The target is a GPI anchored serine-threonine rich family protein from Streptomycetaceae, possibly a single domain of it.

Target sequence: MVIDQDAAQHTTRGVGMTTGAEVAITPRTDRFDAEDERWLSQIADLVTTLREEVGVVSQGRIPEPGTKGASSQLILALSSAGVLTAAVNCFRAWLKRDKARTLTVTWSDDSGTEQTVTVTGDSIDQASFQALAEGIGNRLGG

Starting minibinder: QRRVRLLSSPRSLAELDALFERNRARFGGDEAAFAESRRAYRAFVEFNLRAGRPVELYEEDFFRPVPPAQ

In silico complex, binder last:
């Protein structure tokens, strides 16, 4: 058992690594059931774009009481303000393609409190995007 | 029904790691893809479990992209 190692191994954990922030994204629509193949394909487009422009994206489902099926959720691990800007641009572009689309974005602030912003395609609200960028940006840059 | 099939509802990172090990062969020996996918899904599970939310991983989402609308 090598302590290098272990413990904490300073070179393994901290050196050269940037602490990021996880951001949860829940795409929603009133045009399709949550598990409709056509809706899942639209979500796949968003995932593909995020992977190309932003980075690592995971996808799963979160069951919601009183709804039909489980809603898709994406998690982005954002490493910098530039990556956050790229993510916001991806959200904006995807929402612009269909006014029925919404994205609910969730993250934990510095105190551990869950913060949520919802942005929609029928009204691209600059204030909502600004709140998103500022809220998550504070987590990244401190 | 078969296109949207629950694979697992991990209740801990250890359960997620076990899921990845059980399904390692499905990554075809691509260690980089395996590691990248596991890292992303560990973040997914950790984020939601920390908030007390259960998570569901579906086979079509987990190993393959969602089929595109044609």
């Amino acid at each position: 058992m090598v302590i290098d190692q272990d413990a904490a191994q300073h070179t393994t954990r901290g050196v050269g690594m940037t602490t990021g922030a996880e951001v949860a994204i829940t795409p929603r629509t009133d045009r399709f059931d949550a598990e409709d193949e056509r809706w899942l394909s639209q979500i796949a487009d968003l995932v593909t774009t995020l992977r190309e422009e932003v980075g690592v994206v995971s996808q799963g489902r979160i069951p919601e009481p009183g709804t039909k099926g489980a809603s898709s959720q994406l998690i982005l691990a954002l490493s910098s303000a530039g990556v956050l800007t790229a993510a916001v641009n991806c959200f904006r572009a995807w929402l612009k393609r269909d006014k029925a689309r919404t994205l609910t974005v969730t993250w934990s602030d510095d105190s551990g409190t869950e913060q949520t912003v919802t942005v929609t395609g029928d009204s691209i609200d600059q204030a909502s995007f600004q709140a998103l960028a500022e809220g998550i940006g504070n987590r990244l840059g401190g | 029904q078969r296109r949207v099939r629950l694979l697992s509802s991990p209740r801990s990172l250890a359960e997620l790691d076990a899921l990845f090990e059980r399904n390692r062969a499905r990554f075809g020996g691509d260690e980089a893809a395996f590691a990248e996918s596991r890292r992303a899904y560990r973040a997914f599970v950790e984020f939601n479990l920390r908030a007390g939310r259960p998570v569901e991983l579906y086979e079509e989402d987990f190993f393959r992209p969602v089929p595109p609308a044609q």

Every structure and binding outcome here comes from computation, not measurement.

## Candidate 1

The substitution is valine 4 to aspartate, in a binder loop where valine only grazes the target's Arg61. The candidate is predicted to bind better and becomes the template. The binder repositions and Asp4 forms a salt bridge with that arginine, a charge pairing that probably explains the gain.

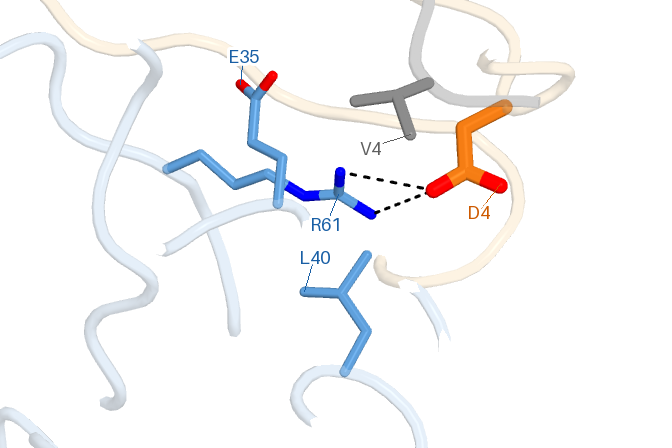
Valine 4 to aspartate near target Glu35, Leu40 and Arg61, with the old side chain gray, the new one orange and target residues blue. These views use one predicted model apiece and draw its polar contacts as dashes; the text follows the consensus of the predictions, so the two can differ.

## Candidate 2

Asparagine 48 to glutamate alters a residue in the binder's second helix that rests against target Ile62 and hydrogen-bonds to Gln73. Predicted binding is far worse, and no reliable complex emerges. A longer, charged side chain may fit poorly beside the hydrophobic isoleucine.

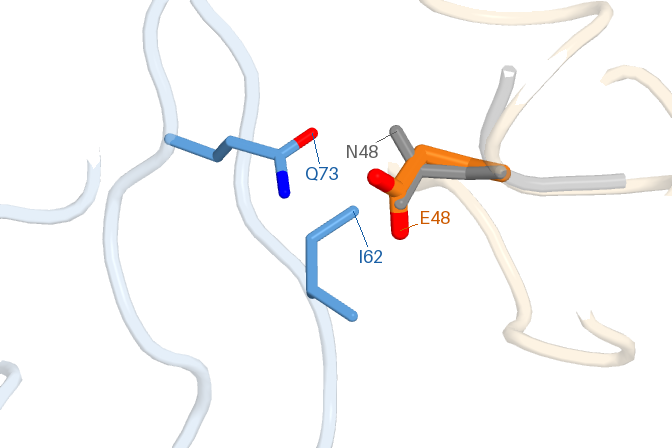
Asparagine 48 to glutamate, overlaid on the template's pose, with target Ile62 and Gln73.

## Candidate 3

Two loop residues change: glutamate 56 to lysine and aspartate 61 to glutamate. The binder's Glu56 touches target Pro63 and hydrogen-bonds backbone to backbone with Arg61; its Asp61 lies against target Gln59 and forms a salt bridge with Arg61.

The pair is predicted to bind better and becomes the template. Lys56 keeps the backbone bond and leans on the arginine instead of the proline, while binder Glu61 preserves the aspartate's contacts. Glutamate's longer reach may help, but neither substitution is tested alone.

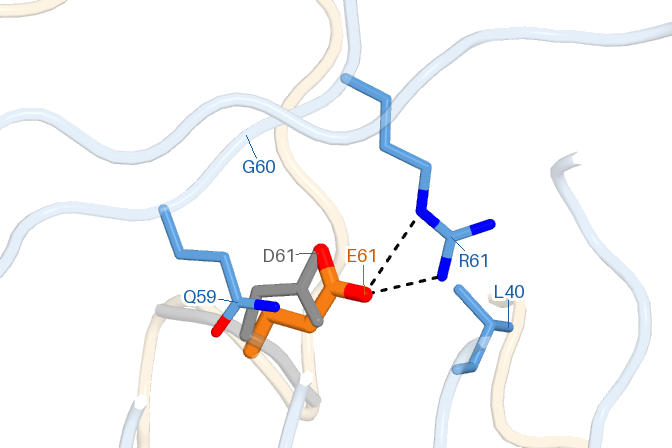
Aspartate 61 to glutamate, with target Leu40, Gln59, Gly60 and Arg61.

## Candidate 4

Arginine 3 to leucine accompanies arginine 64 to glutamine, both in loops. The binder's Arg3 brushes target Glu37 and Arg61, while its Arg64 hydrogen-bonds to Thr48 and lies against the similarly charged Arg51.

This version is predicted to bind far worse. Neither new residue holds a lasting contact, and the binder moves, gaining salt bridges to target Glu22 and Glu35 but losing Tyr41's hold on target Ser58 and Gln59. That loss may outweigh the new charge pairs.

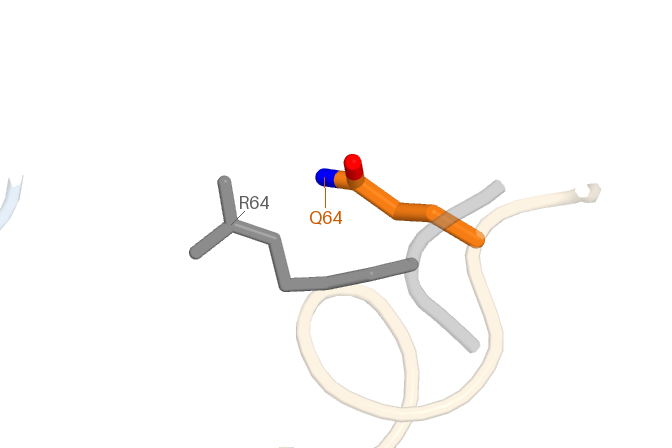
Arginine 64 to glutamine, with the template overlaid on the new pose and no target residue close enough to draw.

## Candidate 5

The substitutions are leucine 6 to proline, in a loop, and arginine 38 to glutamine, in the second helix. Neither original residue consistently touches the target. Binding is predicted to be far worse. The replacements also stay clear, yet the binder shifts and its Val55 leaves target Ile62. An indirect effect, perhaps proline restricting the backbone, is plausible.

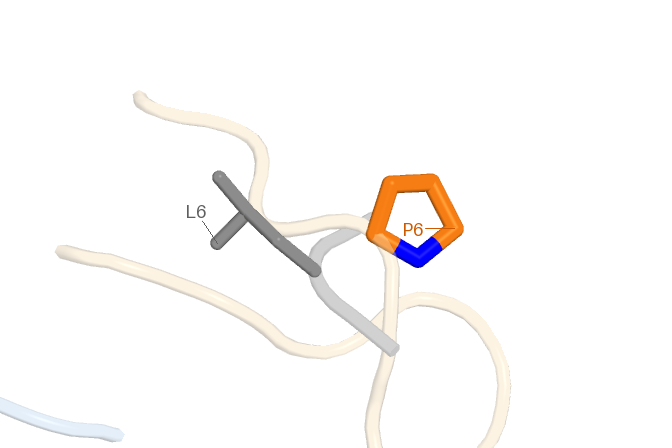
Leucine 6 to proline, with no target residue within drawing range.

## Candidate 6

Leucine 57 to histidine changes a binder loop residue that skims target Gln59 and Gly60. The prediction is far worse binding, with no dependable placement. Such faint contacts do not explain this; leucine may support the binder's own fold.

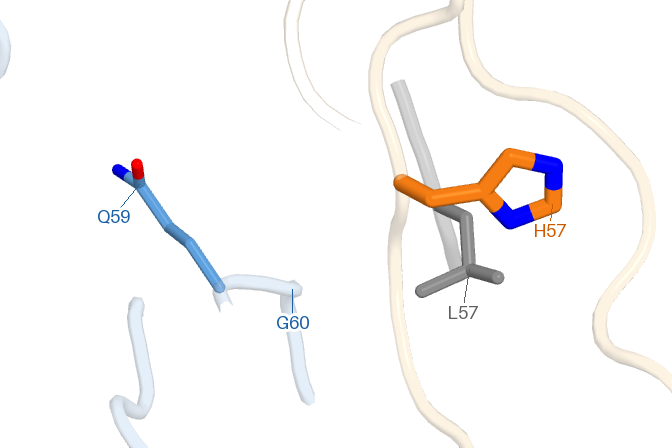
Leucine 57 to histidine, overlaid on the template's pose, with target Gln59 and Gly60.

## Candidate 7

Arginine 3 to leucine returns, now with phenylalanine 62 to valine. The binder's Arg3 brushes target Glu37 and Arg61, and its loop residue Phe62 has no regular partner on the target.

Predicted to bind better, this candidate becomes the template. Leu3 makes no lasting contact, Val62 just reaches target Gln59, and binder Arg64 moves away from target Arg51. Reduced repulsion could contribute, but the contacts offer no clear explanation. Leucine's tolerance here casts suspicion on the Arg64 substitution in candidate 4.

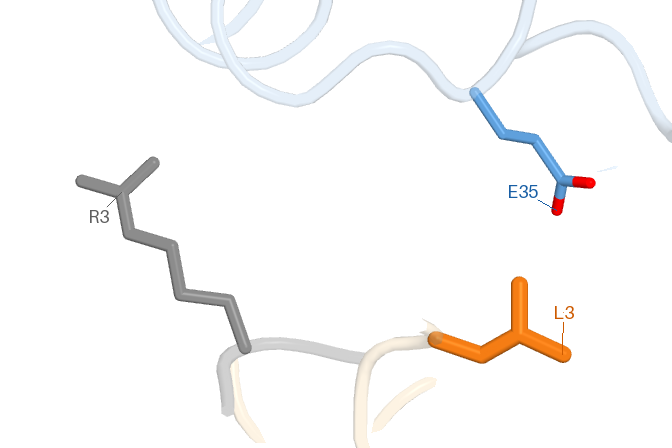
Arginine 3 to leucine near target Glu35, with the earlier binder overlaid on the new pose.

## Candidate 8

Tyrosine 41 to lysine is paired with glutamate 61 to glutamine. The binder's Tyr41, in the second helix, covers target Ser58 and Gln59 and hydrogen-bonds to the latter's backbone; its Glu61 touches Gln59 and pairs with Arg61. The candidate is predicted to bind far worse and finds no convincing pose. Losing the ring, the negative charge or both could be responsible.

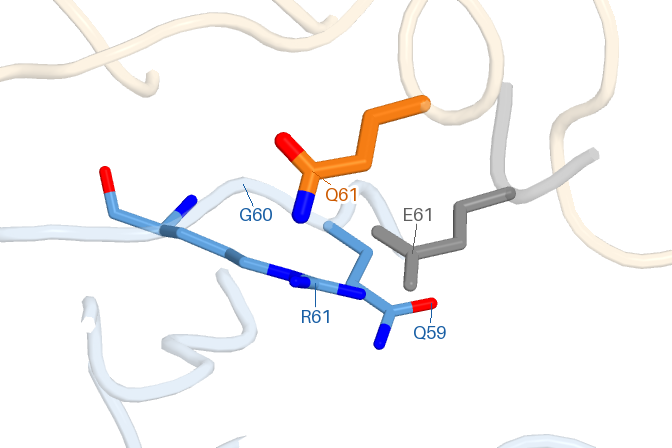
Glutamate 61 to glutamine, with target Gln59, Gly60 and Arg61.

## Candidate 9

Phenylalanine 47 to alanine removes a ring in the second helix that lies across target Ala24, Gln73, Ile75 and Thr106. Far worse binding is predicted. Alanine falls short of this patch, and binder Asp4 also loses its salt bridge, suggesting that the ring anchors the wider interface.

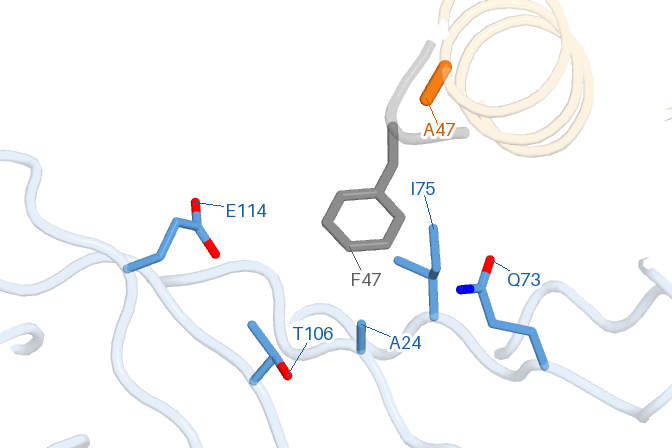
Phenylalanine 47 to alanine, with target Ala24, Gln73, Ile75 and Thr106.

## Candidate 10

Alanine 40 to threonine enlarges a second-helix residue whose backbone hydrogen-bonds to target Ser58. The result is predicted to bind worse. Threonine keeps the bond and adds contacts with target Val56, Val57 and Ser58, so its branched side chain may be crowding a close approach or straining the helix.

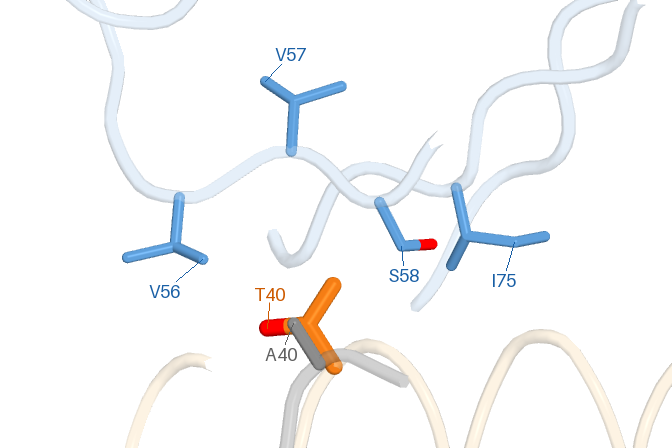
Alanine 40 to threonine, with target Val56, Val57, Ser58 and Ile75.

## Candidate 11

Aspartate 4 to valine and glutamate 61 to aspartate restore two starting residues. In the template, both binder positions form salt bridges with target Arg61. Together the reversions are predicted to bind far worse. Binder Asp61 keeps its bridge, but Val4 only grazes the target. Given candidate 1, the missing charge probably matters, though the shorter acid may contribute.

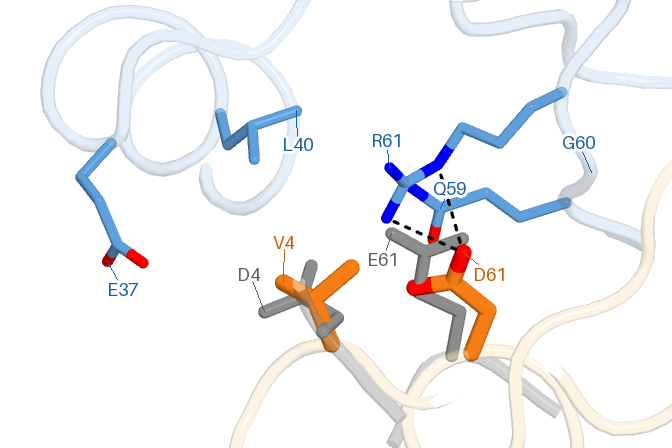
Aspartate 4 to valine and glutamate 61 to aspartate, with target Glu37, Gln59 and Arg61.

## Candidate 12

Phenylalanine 44 to tyrosine adds a hydroxyl to a second-helix ring nestled among target Ser58, Gln59, Gly60, Ile62, Gln73 and Ile75. Predicted binding becomes far worse. Tyrosine hydrogen-bonds to target Gly60 and Gln73 but loses Ile62, and binder Ala40 loses its bond to Ser58. Accommodating the hydroxyl seems to disturb a snug fit.

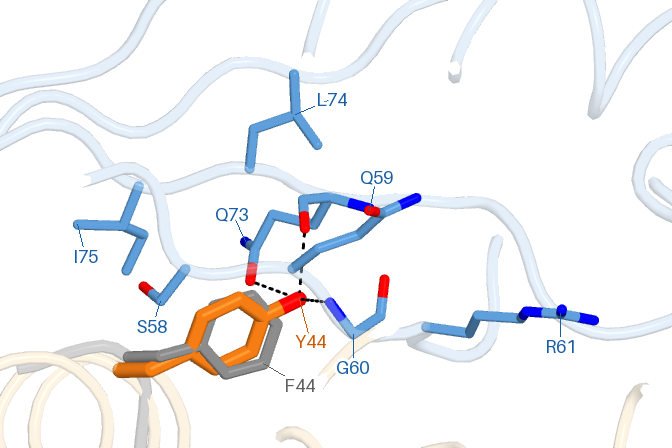
Phenylalanine 44 to tyrosine, with target Ser58, Gly60, Gln73 and Ile75.

## Candidate 13

Tyrosine 41 to glutamine comes with phenylalanine 47 to tyrosine. The binder's original rings cover target Ser58 and Gln59, and the patch around Ile75, respectively. This combination is predicted to bind far worse. Gln41 retains the hydrogen bond to the target backbone without the packing, while Tyr47 bonds to target Glu114 but leaves Thr106. Polar bonds apparently do not make up for the lost surface contact.

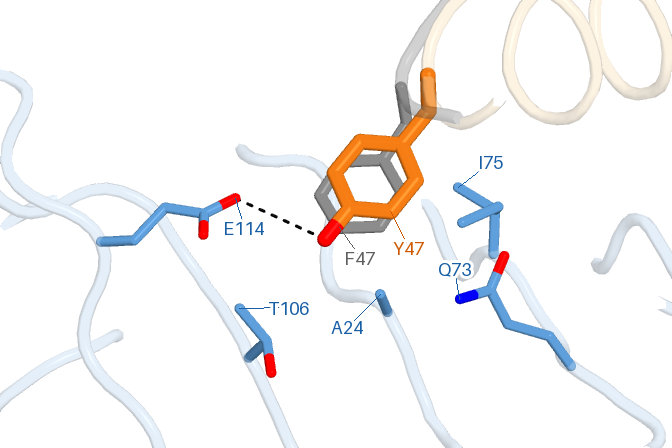
Phenylalanine 47 to tyrosine, with target Ala24, Ile75, Thr106 and Glu114.

## Candidate 14

Here the substitutions are alanine 40 to valine and arginine 53 to methionine. Binder Ala40 bonds through its backbone to target Ser58, and the loop residue Arg53 lightly touches target Ile62, Gln73 and Glu114. The candidate is predicted to bind far worse, without a trustworthy complex. Valine is branched like threonine and may fit poorly for the same reason, although methionine's share is unknown.

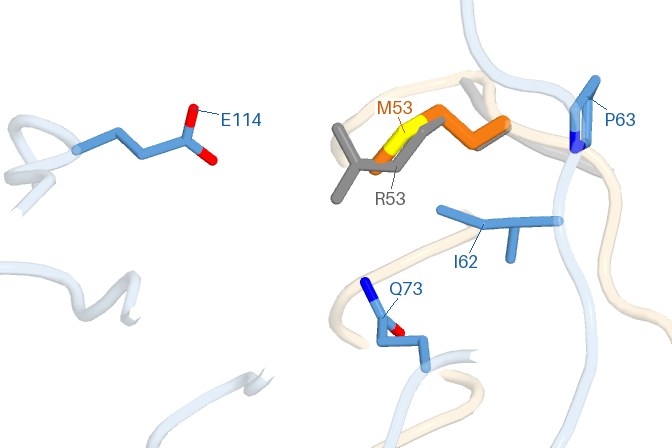
Arginine 53 to methionine, overlaid on the template's pose, with target Ile62, Gln73 and Glu114.

## Candidate 15

Tyrosine 41 to threonine joins glutamate 61 to tryptophan, replacing binder residues that hold the target from Ser58 to Arg61. Binding is predicted to be far worse, and placement is uncertain. Threonine probably covers too little surface, and bulky tryptophan cannot form a salt bridge.

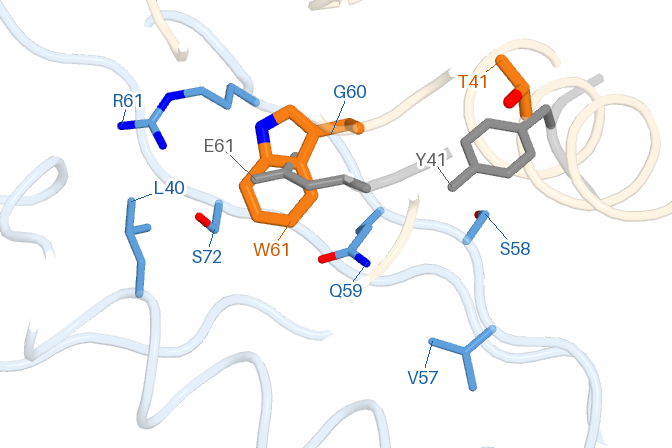
Tyrosine 41 to threonine and glutamate 61 to tryptophan, with target Ser58, Gln59 and Arg61.

## Candidate 16

Tyrosine 41 to leucine and phenylalanine 47 to arginine replace the binder rings facing target Gln59 and Ile75, respectively. The pair is predicted to bind far worse and yields no credible pose. Leucine lacks tyrosine's hydroxyl, and arginine brings charge to a partly hydrophobic patch; either could hurt.

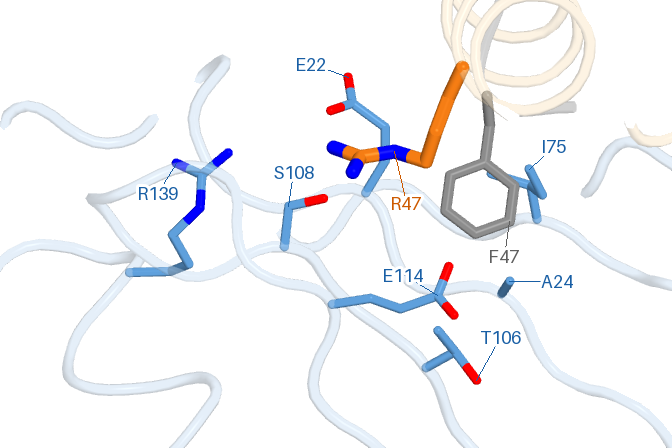
Phenylalanine 47 to arginine, overlaid on the template's pose, with target Glu22, Ala24, Ile75 and Thr106.

## Candidate 17

The substitutions are tyrosine 41 to histidine and glutamate 61 to asparagine. Both original binder residues contact target Gln59, with tyrosine also on Ser58 and glutamate paired with Arg61. Far worse binding is predicted. His41 touches only Ser58, and Asn61 hydrogen-bonds to Gln59 but forms no salt bridge. The smaller ring and the lost charge are both plausible causes.

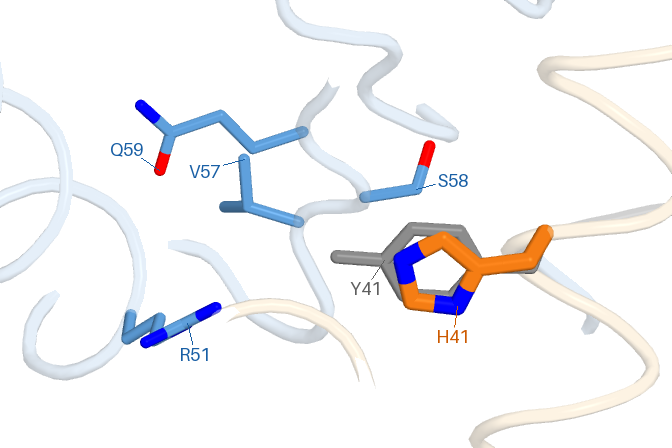
Tyrosine 41 to histidine, with target Arg51, Val57, Ser58 and Gln59.

## What the predictions favor

Candidate 7 is the best design overall and is predicted to bind far better than the start. It carries Leu3, Asp4, Lys56, Glu61 and Val62.

Final sequence: QRLDRLLSSPRSLAELDALFERNRARFGGDEAAFAESRRAYRAFVEFNLRAGRPVKLYEEEVFRPVPPAQ

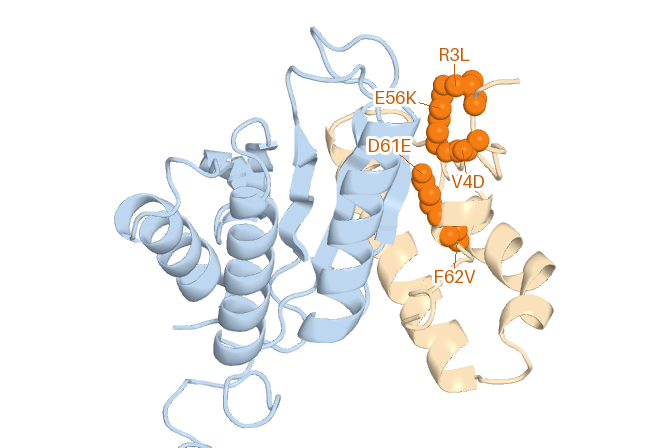
The final complex, with the target pale blue, the binder pale orange and side chains that differ from the start as orange spheres.

The predictions favor surrounding the target's Arg61 with acidic side chains at binder positions 4 and 61, while position 56 pairs with its backbone. On the second helix, they favor a small alanine at 40, tyrosine at 41 against target Ser58 and Gln59, phenylalanines at 44 and 47 around target Ile75, and neutral asparagine at 48 beside target Ile62 and Gln73. Evidence for Tyr41 and Glu61 is less direct, since they only ever change alongside another position.

The modelled results argue against branching at binder position 40, a hydroxyl at 44, a small residue at 47, a negative charge at 48, and histidine in place of Leu57. Above all, they favor preserving the close fit of the aromatic rings over trading it for extra hydrogen bonds.